The binder covered a mostly helical surface of a Lacal_2735 family protein from Bacteroidales. This surface combined a patch of aromatic and aliphatic side chains, a stretch rich in acidic residues, and the end of the chain. The binder was an antibody Fv, made of a heavy and a light variable domain. All structures here were modeled, so every effect on binding is a prediction rather than a measurement.

Target sequence: MEKYNRIVIELYKKCFSDHINGKEIDENVVSEAQKELNFAIDKAKVHNEPTDELESLKEDINHLKYNLL

Starting binder: VH: QVQLVQSGAEVKKPGASVKVSCKASGYTFLLYAINWMRQAPGQGLEWMGWILIVIDWLTYADKFQGRVTFTLDTSISTAYMELSRLRSDDTAVYYCARGLTNLLTLLGLAIWGQGTLVTVSS VL: DVVMTQSPLSLPVTLGQPASISCRSSQSLLRRDGNSALHWYLQKPGQSPQLLIYEASNRFSGVPDRFSGSGSGTDFTLKISRVEAEDVGVYYCMQDLNYPPTFGQGTKLEIK

In silico complex, binder last:
Amino acid sequence: MEKYNRIVIELYKKCFSDHINGKEIDENVVSEAQKELNFAIDKAKVHNEPTDELESLKEDINHLKYNLL
Amino acid sequence: QVQLVQSGAEVKKPGASVKVSCKASGYTFLLYAINWMRQAPGQGLEWMGWILIVIDWLTYADKFQGRVTFTLDTSISTAYMELSRLRSDDTAVYYCARGLTNLLTLLGLAIWGQGTLVTVSS
Amino acid sequence: DVVMTQSPLSLPVTLGQPASISCRSSQSLLRRDGNSALHWYLQKPGQSPQLLIYEASNRFSGVPDRFSGSGSGTDFTLKISRVEAEDVGVYYCMQDLNYPPTFGQGTKLEIK
Repeated sequence: MEKYNRIVIELYKKCFSDHINGKEIDENVVSEAQKELNFAIDKAKVHNEPTDELESLKEDINHLKYNLL
Repeated sequence: QVQLVQSGAEVKKPGASVKVSCKASGYTFLLYAINWMRQAPGQGLEWMGWILIVIDWLTYADKFQGRVTFTLDTSISTAYMELSRLRSDDTAVYYCARGLTNLLTLLGLAIWGQGTLVTVSS
Repeated sequence: DVVMTQSPLSLPVTLGQPASISCRSSQSLLRRDGNSALHWYLQKPGQSPQLLIYEASNRFSGVPDRFSGSGSGTDFTLKISRVEAEDVGVYYCMQDLNYPPTFGQGTKLEIK
């Protein structure tokens, strides 16, 4: 997974760390995570690379945003 | 088909460590978290933490922080839980489990290993 | 931590009769999407837990339709319409909305 943009991983961890610790999740951070994941997925498609790992993280962020917040 | 198979029972002395393995088959190991639970004899279930395999990211329950370590060997689809500085009240059956989905926000523990009895006695 | 309280803790039932198990949480388990983060498990004697019901009311694959779940928010019920011998074991509810995930203390169902 270190093959992915460090910013994507950091934003993802921030979102879920706040949730795990019972802290209010900053919707701006969630939106930035969604944008960075979409960019990383598009980049992977252009390079004909697998997207299933990134799609899994994106699905989890979407569930956090739309189902928990 | 989808299966988690754990290592066998262990007998340990106080102060020792134990490492339990959990081998996955029948699904894409990388895409799901592995959760760890324990159950003392005649008692209920206690969540110990999970590892999110896709980004090698761990969460430990506060009670076990500092004594428990989760590791992986993705080449053989295996997760490990190591508990150190064992006490007699760590005697329990230890379980690994996978969620219903790949979402961390819905653990819904659908697939369980068969359990590993760890007995800590002097 | 969210406290999950089950009742009864011991449930003797005559074969073929219905059974009902209650689970209450100290905090609402209601998600934004209207589902509740409450799941039911059966641990048969000598076995690991098996998922019966997820998100309060959805039967997991392979679970007989005599099992049903209901409730929302803080109050949940698992029902067995006709108890069979294979239903013997300990039933647990579990929440995963708030960390740490927590289990109820268990309800031991046995045939009287």

Binder residues carry the prefix H: or L: for the heavy or light chain, and target residues carry none. Numbering runs sequentially along each chain and follows no antibody scheme. Each variant was made from, and compared with, the best design up to that point, called the parent.

In the starting model, CDR-H1 lay against E53, and CDR-H2 covered the patch around Y12, F16 and I20. CDR-H3 reached F16 and the stretch from S56 to L68. In the light chain, CDR-L1 met the terminal residues N67 to L69, while CDR-L3 touched H19 and I20.

## Variant 1: H:L30->D and L:R32->S

Combining H:L30->D in CDR-H1 with L:R32->S in CDR-L1 was predicted to destabilize the complex greatly. In the parent, H:L30 rested against E53. L:R32 lay against N67 and L69, formed a backbone-to-backbone hydrogen bond with N67, and hydrogen-bonded to the backbone of L69. The variant could not be placed reliably on the target, so its contacts were unknown. An aspartate beside E53 might have been repelled, but this pair could not separate the two effects.

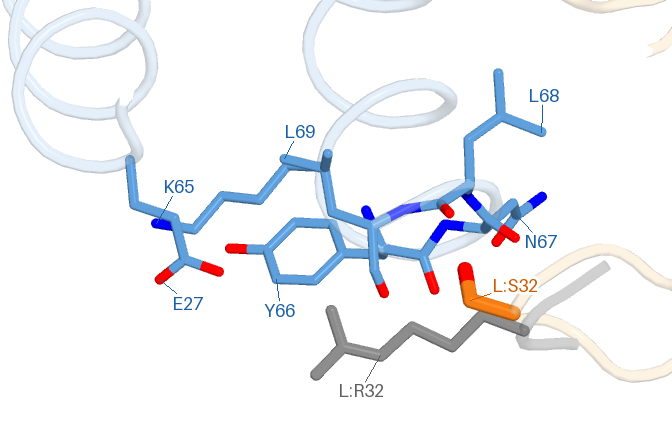
L:R32->S near N67, L68 and L69, with the variant overlaid on the parent's pose, the old side chain in gray, the new one in orange and target residues in blue. Each close-up shows one of several predicted models, with close polar atoms joined by dashes; the discussion ignores those that don't recur across predictions.

## Variant 2: L:R32->S and L:D33->N

With L:R32->S and the adjacent L:D33->N, the variant was inferior by the score. L:D33 had touched N67 and hydrogen-bonded to it, so both substitutions altered the segment holding the target's tail, and each removed a charge. Again, no dependable binding geometry emerged to show what the new residues did.

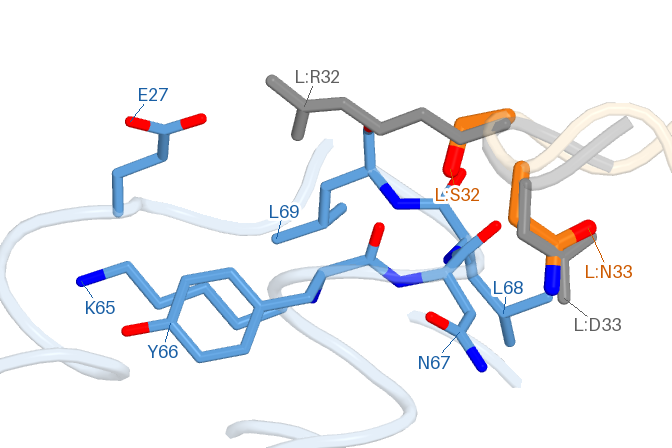
L:R32->S and L:D33->N, overlaid on the parent's pose beside target residues K65 to L69.

## Variant 3: L:R32->S

On its own, L:R32->S was far inferior by the score. The binder's placement was again uncertain, but this time one substitution was responsible. Serine can still make backbone hydrogen bonds, so the likely loss was the arginine side chain, whose length and positive charge may have suited the target's C-terminus. The first variant therefore said little about H:L30->D.

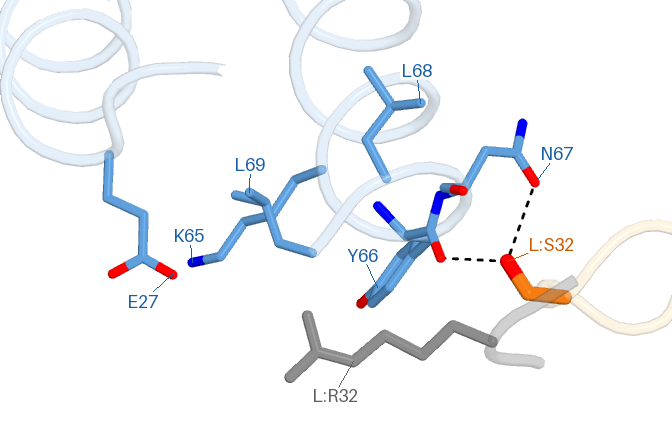
L:R32->S alongside Y66, N67, L68 and L69.

## Variant 4: H:I55->V and H:N102->K

A large destabilization was predicted for H:I55->V in CDR-H2 together with H:N102->K in CDR-H3. H:I55 had nestled among M1, Y12, K13 and L57, and H:N102 had hydrogen-bonded to S56. Valine offers less nonpolar surface, and lysine is much longer than asparagine. Either might have spoiled the fit, but the model was too uncertain to tell. The starting design remained the parent.

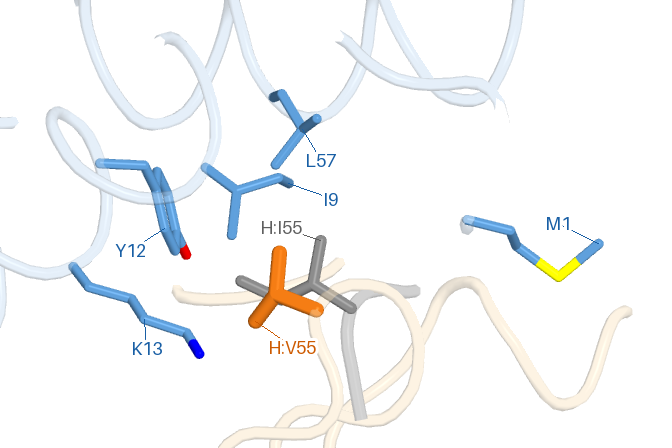
H:I55->V among M1, I9, Y12, K13 and L57.

## Variant 5: H:L52->R and L:N35->K

The pair H:L52->R in CDR-H2 and L:N35->K in CDR-L1 was predicted to stabilize the complex greatly, and both were carried forward. H:L52 had simply leaned on Y12. The arginine hydrogen-bonded to Y12 and to both the side chain and backbone of S56, and it formed a salt bridge with D60. Neither L:N35 nor L:K35 had a lasting target contact.

Elsewhere, H:V54 gained contact with L57, while H:N102 lost its bond to S56 and H:L103 its contact with D60. Arginine can donate hydrogen bonds in several directions while pairing with an acid, so its network was the plausible source of the gain, although a contribution from L:K35 could not be excluded.

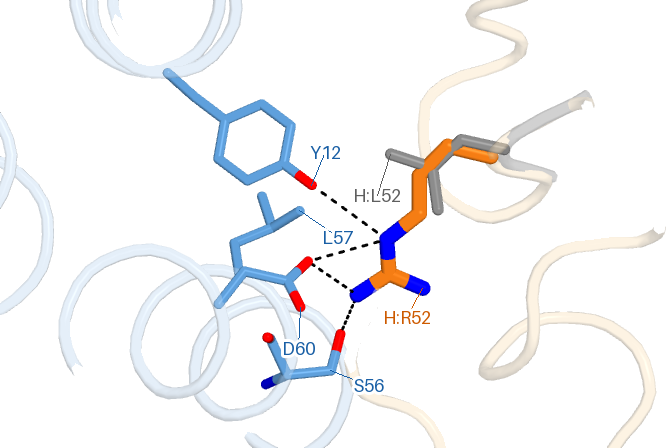
H:L52->R with Y12, S56, L57 and D60.

## Variant 6: H:N102->D and L:D96->S

Introducing H:N102->D in CDR-H3 and L:D96->S in CDR-L3 left the variant inferior to the new parent by the score. H:N102 had only grazed S56, E59 and D60, whereas the aspartate hydrogen-bonded to S56. Neither L:D96 nor L:S96 engaged the target consistently. H:T59 lost contact with I20, and L:D33 lost its hydrogen bond to N67. A negative charge near E59 and D60 may have cost more than the new bond returned, though the light-chain substitution could also have acted indirectly.

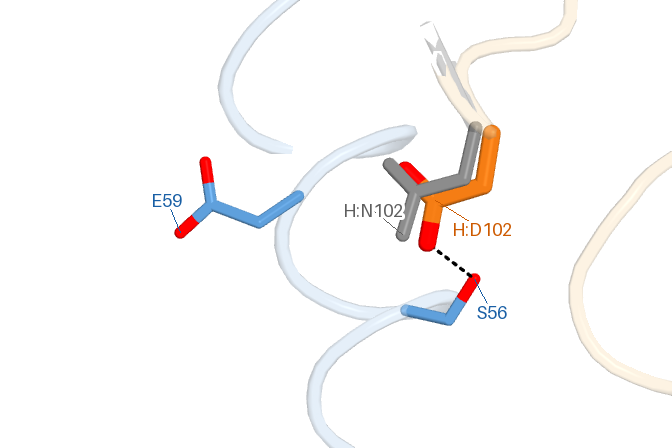
H:N102->D beside S56 and E59.

## Variant 7: H:I55->V and H:T105->S

Shortening two side chains, through H:I55->V in CDR-H2 and H:T105->S in CDR-H3, was predicted to destabilize the complex. H:I55 had touched I9, Y12, K13 and L57, but valine reached only L57. H:T105 had touched F16 and L68, and serine kept F16 while trading L68 for a hydrogen bond to H63. The bond from L:D33 to N67 also disappeared. Reduced nonpolar packing probably outweighed the new polar contact, though each substitution's share was unknown.

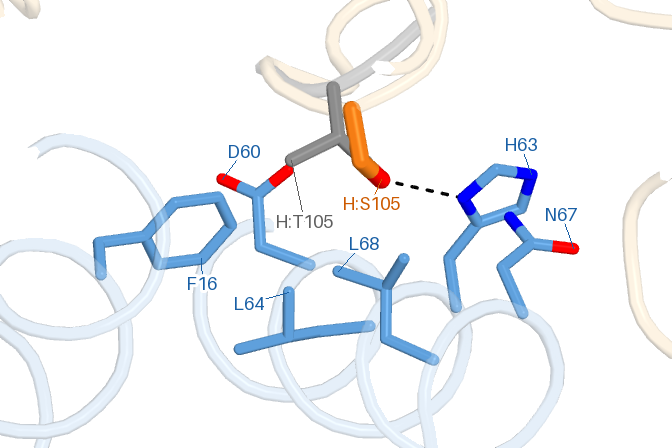
H:T105->S near F16, H63 and L68.

## Variant 8: H:V54->M and L:Y99->I

The variant carrying H:V54->M in CDR-H2 and L:Y99->I in CDR-L3 was far inferior by the score. Methionine retained valine's contacts with E53 and L57 but exchanged Y4 for M1. L:Y99 had spanned H19 and I20, while isoleucine reached only I20, and L:D33 again lost its bond to N67.

Gains elsewhere did not compensate: H:W57 met I20, H:L103 met D60, and H:N102 hydrogen-bonded to S56. Losing the broad aromatic ring may have mattered, as may replacing a compact valine with a flexible methionine.

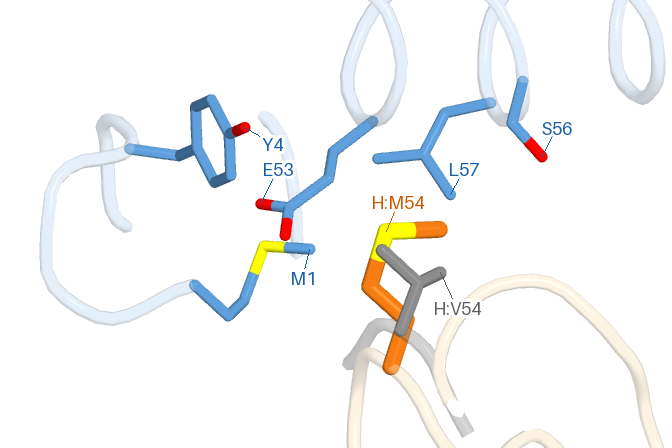
H:V54->M with M1, Y4, E53 and L57.

## Variant 9: H:L31->Y

H:L31->Y in CDR-H1 was predicted to destabilize the complex. Leucine had rested on E53, whereas tyrosine lay against D52 and hydrogen-bonded to it. A bond at the rim of an interface competes with water, and this one apparently did not repay the loss of leucine's fit.

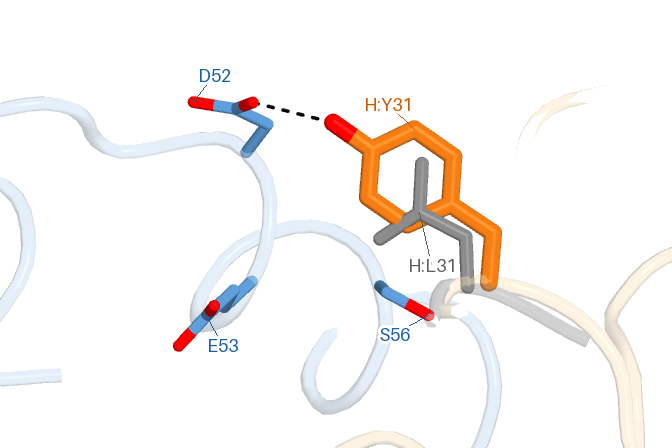
H:L31->Y next to D52, E53 and S56.

## Variant 10: H:L30->N

H:L30->N, also in CDR-H1, was superior by the score and entered the parent. Leucine's packing against E53 gave way to a hydrogen bond with the same residue, and H:N102 gained a hydrogen bond to E59. A neutral amide can donate to a carboxylate, which probably made it a better partner for this acidic edge.

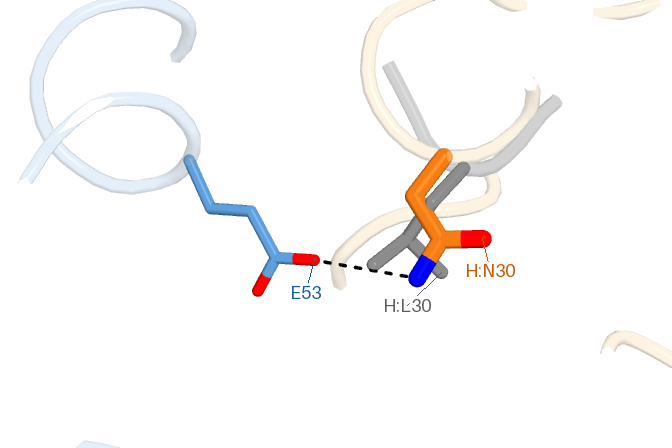
H:L30->N beside E53.

## Variant 11: H:L31->R and H:L104->W

Together, H:L31->R in CDR-H1 and H:L104->W in CDR-H3 were predicted to destabilize the complex severely. H:L31 had touched D52 and E53, and arginine kept only D52, forming no salt bridge. H:L104 had lain against F16 and bonded to D60 through its backbone. Tryptophan touched F16 and I20 and hydrogen-bonded to Y12 and D60.

Nearby, H:L103 gained D60 and H:L106 gained H63. However, H:T105 lost L68, L:R32 lost its backbone bond with L68, and L:Y99 lost H19. The bulky ring may have won local contacts by displacing the rest of the interface, although its effect was not isolated.

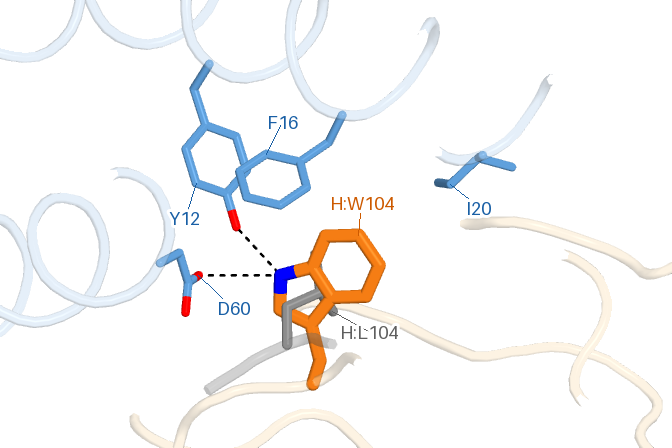
H:L104->W among Y12, F16, I20 and D60.

## Variant 12: L:N98->R

L:N98->R in CDR-L3 left the score essentially unchanged and was not retained. Neither side chain made a persistent target contact, so the added charge apparently found no partner.

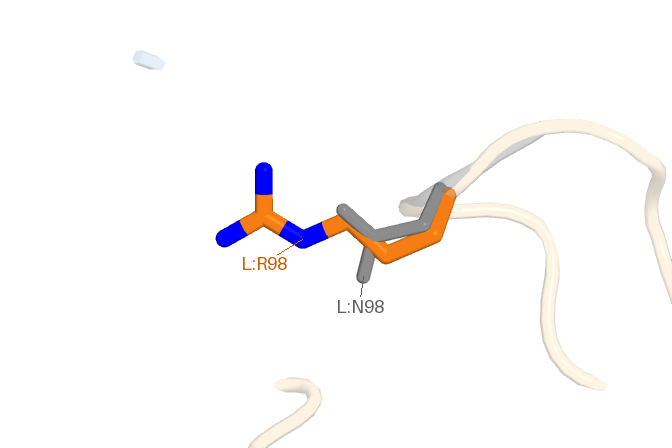
L:N98->R, with no target residue close enough to draw.

## Variant 13: H:L58->T

A more stable complex was predicted for H:L58->T in CDR-H2, and this variant became the parent. Neither leucine nor threonine held a contact with the target, so the contacts did not explain the gain. An effect on the conformation of the neighboring H:W57 and H:T59 was possible but unproven.

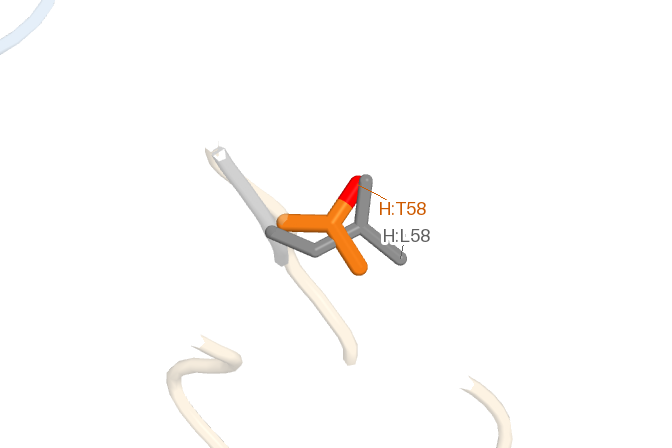
H:L58->T, with no target residue near enough to appear.

## Variant 14: H:R52->G

H:R52->G in CDR-H2 was far inferior by the score. The hydrogen bonds to Y12 and S56 and the salt bridge with D60 vanished, and glycine supplied no lasting contact. Its neighbors shifted too: H:W50 lost I20, H:I55 traded I9 for a backbone hydrogen bond to K13, H:W57 exchanged Y12 for S17, and H:L103 gained D60. This single substitution supported the idea that arginine anchored the interface, although glycine's flexibility may have added to the penalty.

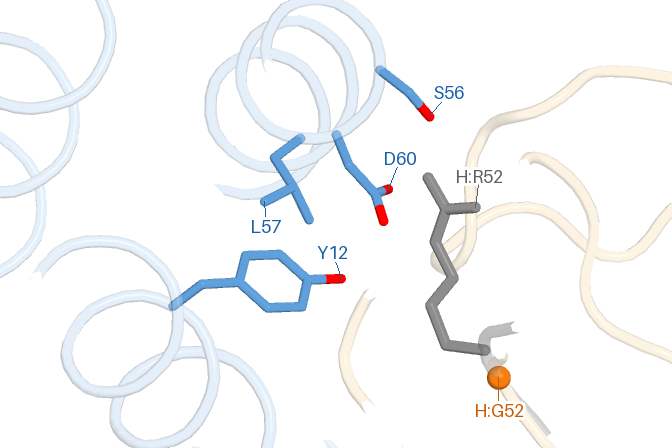
H:R52->G with Y12, S56, L57 and D60.

## Variant 15: H:L104->A and H:T105->F

Redistributing bulk in CDR-H3 through H:L104->A and H:T105->F was predicted to destabilize the complex. Alanine preserved the backbone bond to D60 but lost leucine's contact with F16. Phenylalanine kept threonine's contact with F16 and reached I20 and D60 instead of L68. H:W50 also lost I20, H:N102 its bond to E59, and L:R32 its contact with Y66. A large ring at one position seemingly could not replace the fit of two moderate side chains.

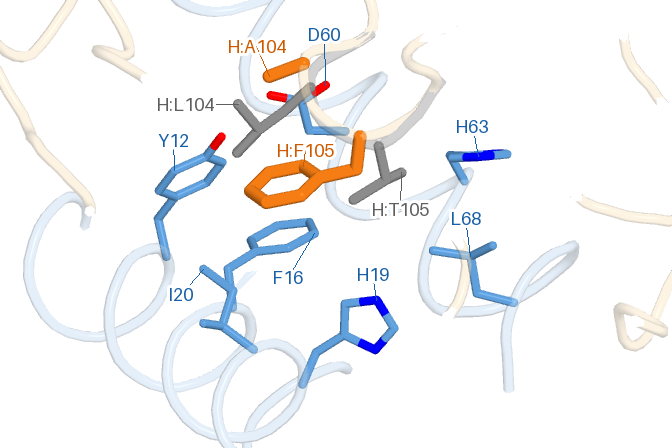
H:L104->A and H:T105->F near F16, I20, D60 and L68.

## The resulting design and the target's preferences

Variant 13 was the best overall and was far superior to the start by the score. It carried H:L30->N, H:L52->R, H:L58->T and L:N35->K, and its interface was modeled with confidence.

Final binder: VH: QVQLVQSGAEVKKPGASVKVSCKASGYTFNLYAINWMRQAPGQGLEWMGWIRIVIDWTTYADKFQGRVTFTLDTSISTAYMELSRLRSDDTAVYYCARGLTNLLTLLGLAIWGQGTLVTVSS VL: DVVMTQSPLSLPVTLGQPASISCRSSQSLLRRDGKSALHWYLQKPGQSPQLLIYEASNRFSGVPDRFSGSGSGTDFTLKISRVEAEDVGVYYCMQDLNYPPTFGQGTKLEIK

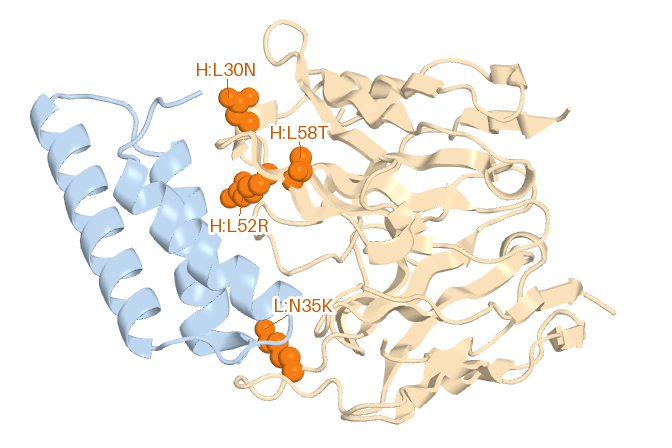
The whole final complex, with the target in pale blue, the binder in pale orange and side chains that differ from the start as orange spheres.

The predictions favored hydrogen-bond donors facing the target's acidic stretch: arginine at H:52 to link Y12, S56 and D60, and asparagine at H:30 to meet E53. At the target's tail they favored arginine at L:32, with L:D33 beside N67. Leucine was preferred to tyrosine at H:31, and threonine to leucine at H:58, away from direct contact.

Over the nonpolar surface, the favored design kept H:V54 and H:I55 against L57, H:W57 on Y12 and F16, H:L104 and H:T105 on F16, and the aromatic H:W50 and L:Y99 on I20. Support for these came only from modeled contacts and paired substitutions, so it was less specific.

The predictions argued most clearly against replacing H:R52 or L:R32 with a small residue. More tentatively, they disfavored a charge at H:102, trimming H:I55 or L:Y99, and resizing H:L104 or H:T105. An added contact was no assurance of better predicted binding, especially when existing contacts with the target's tail were lost.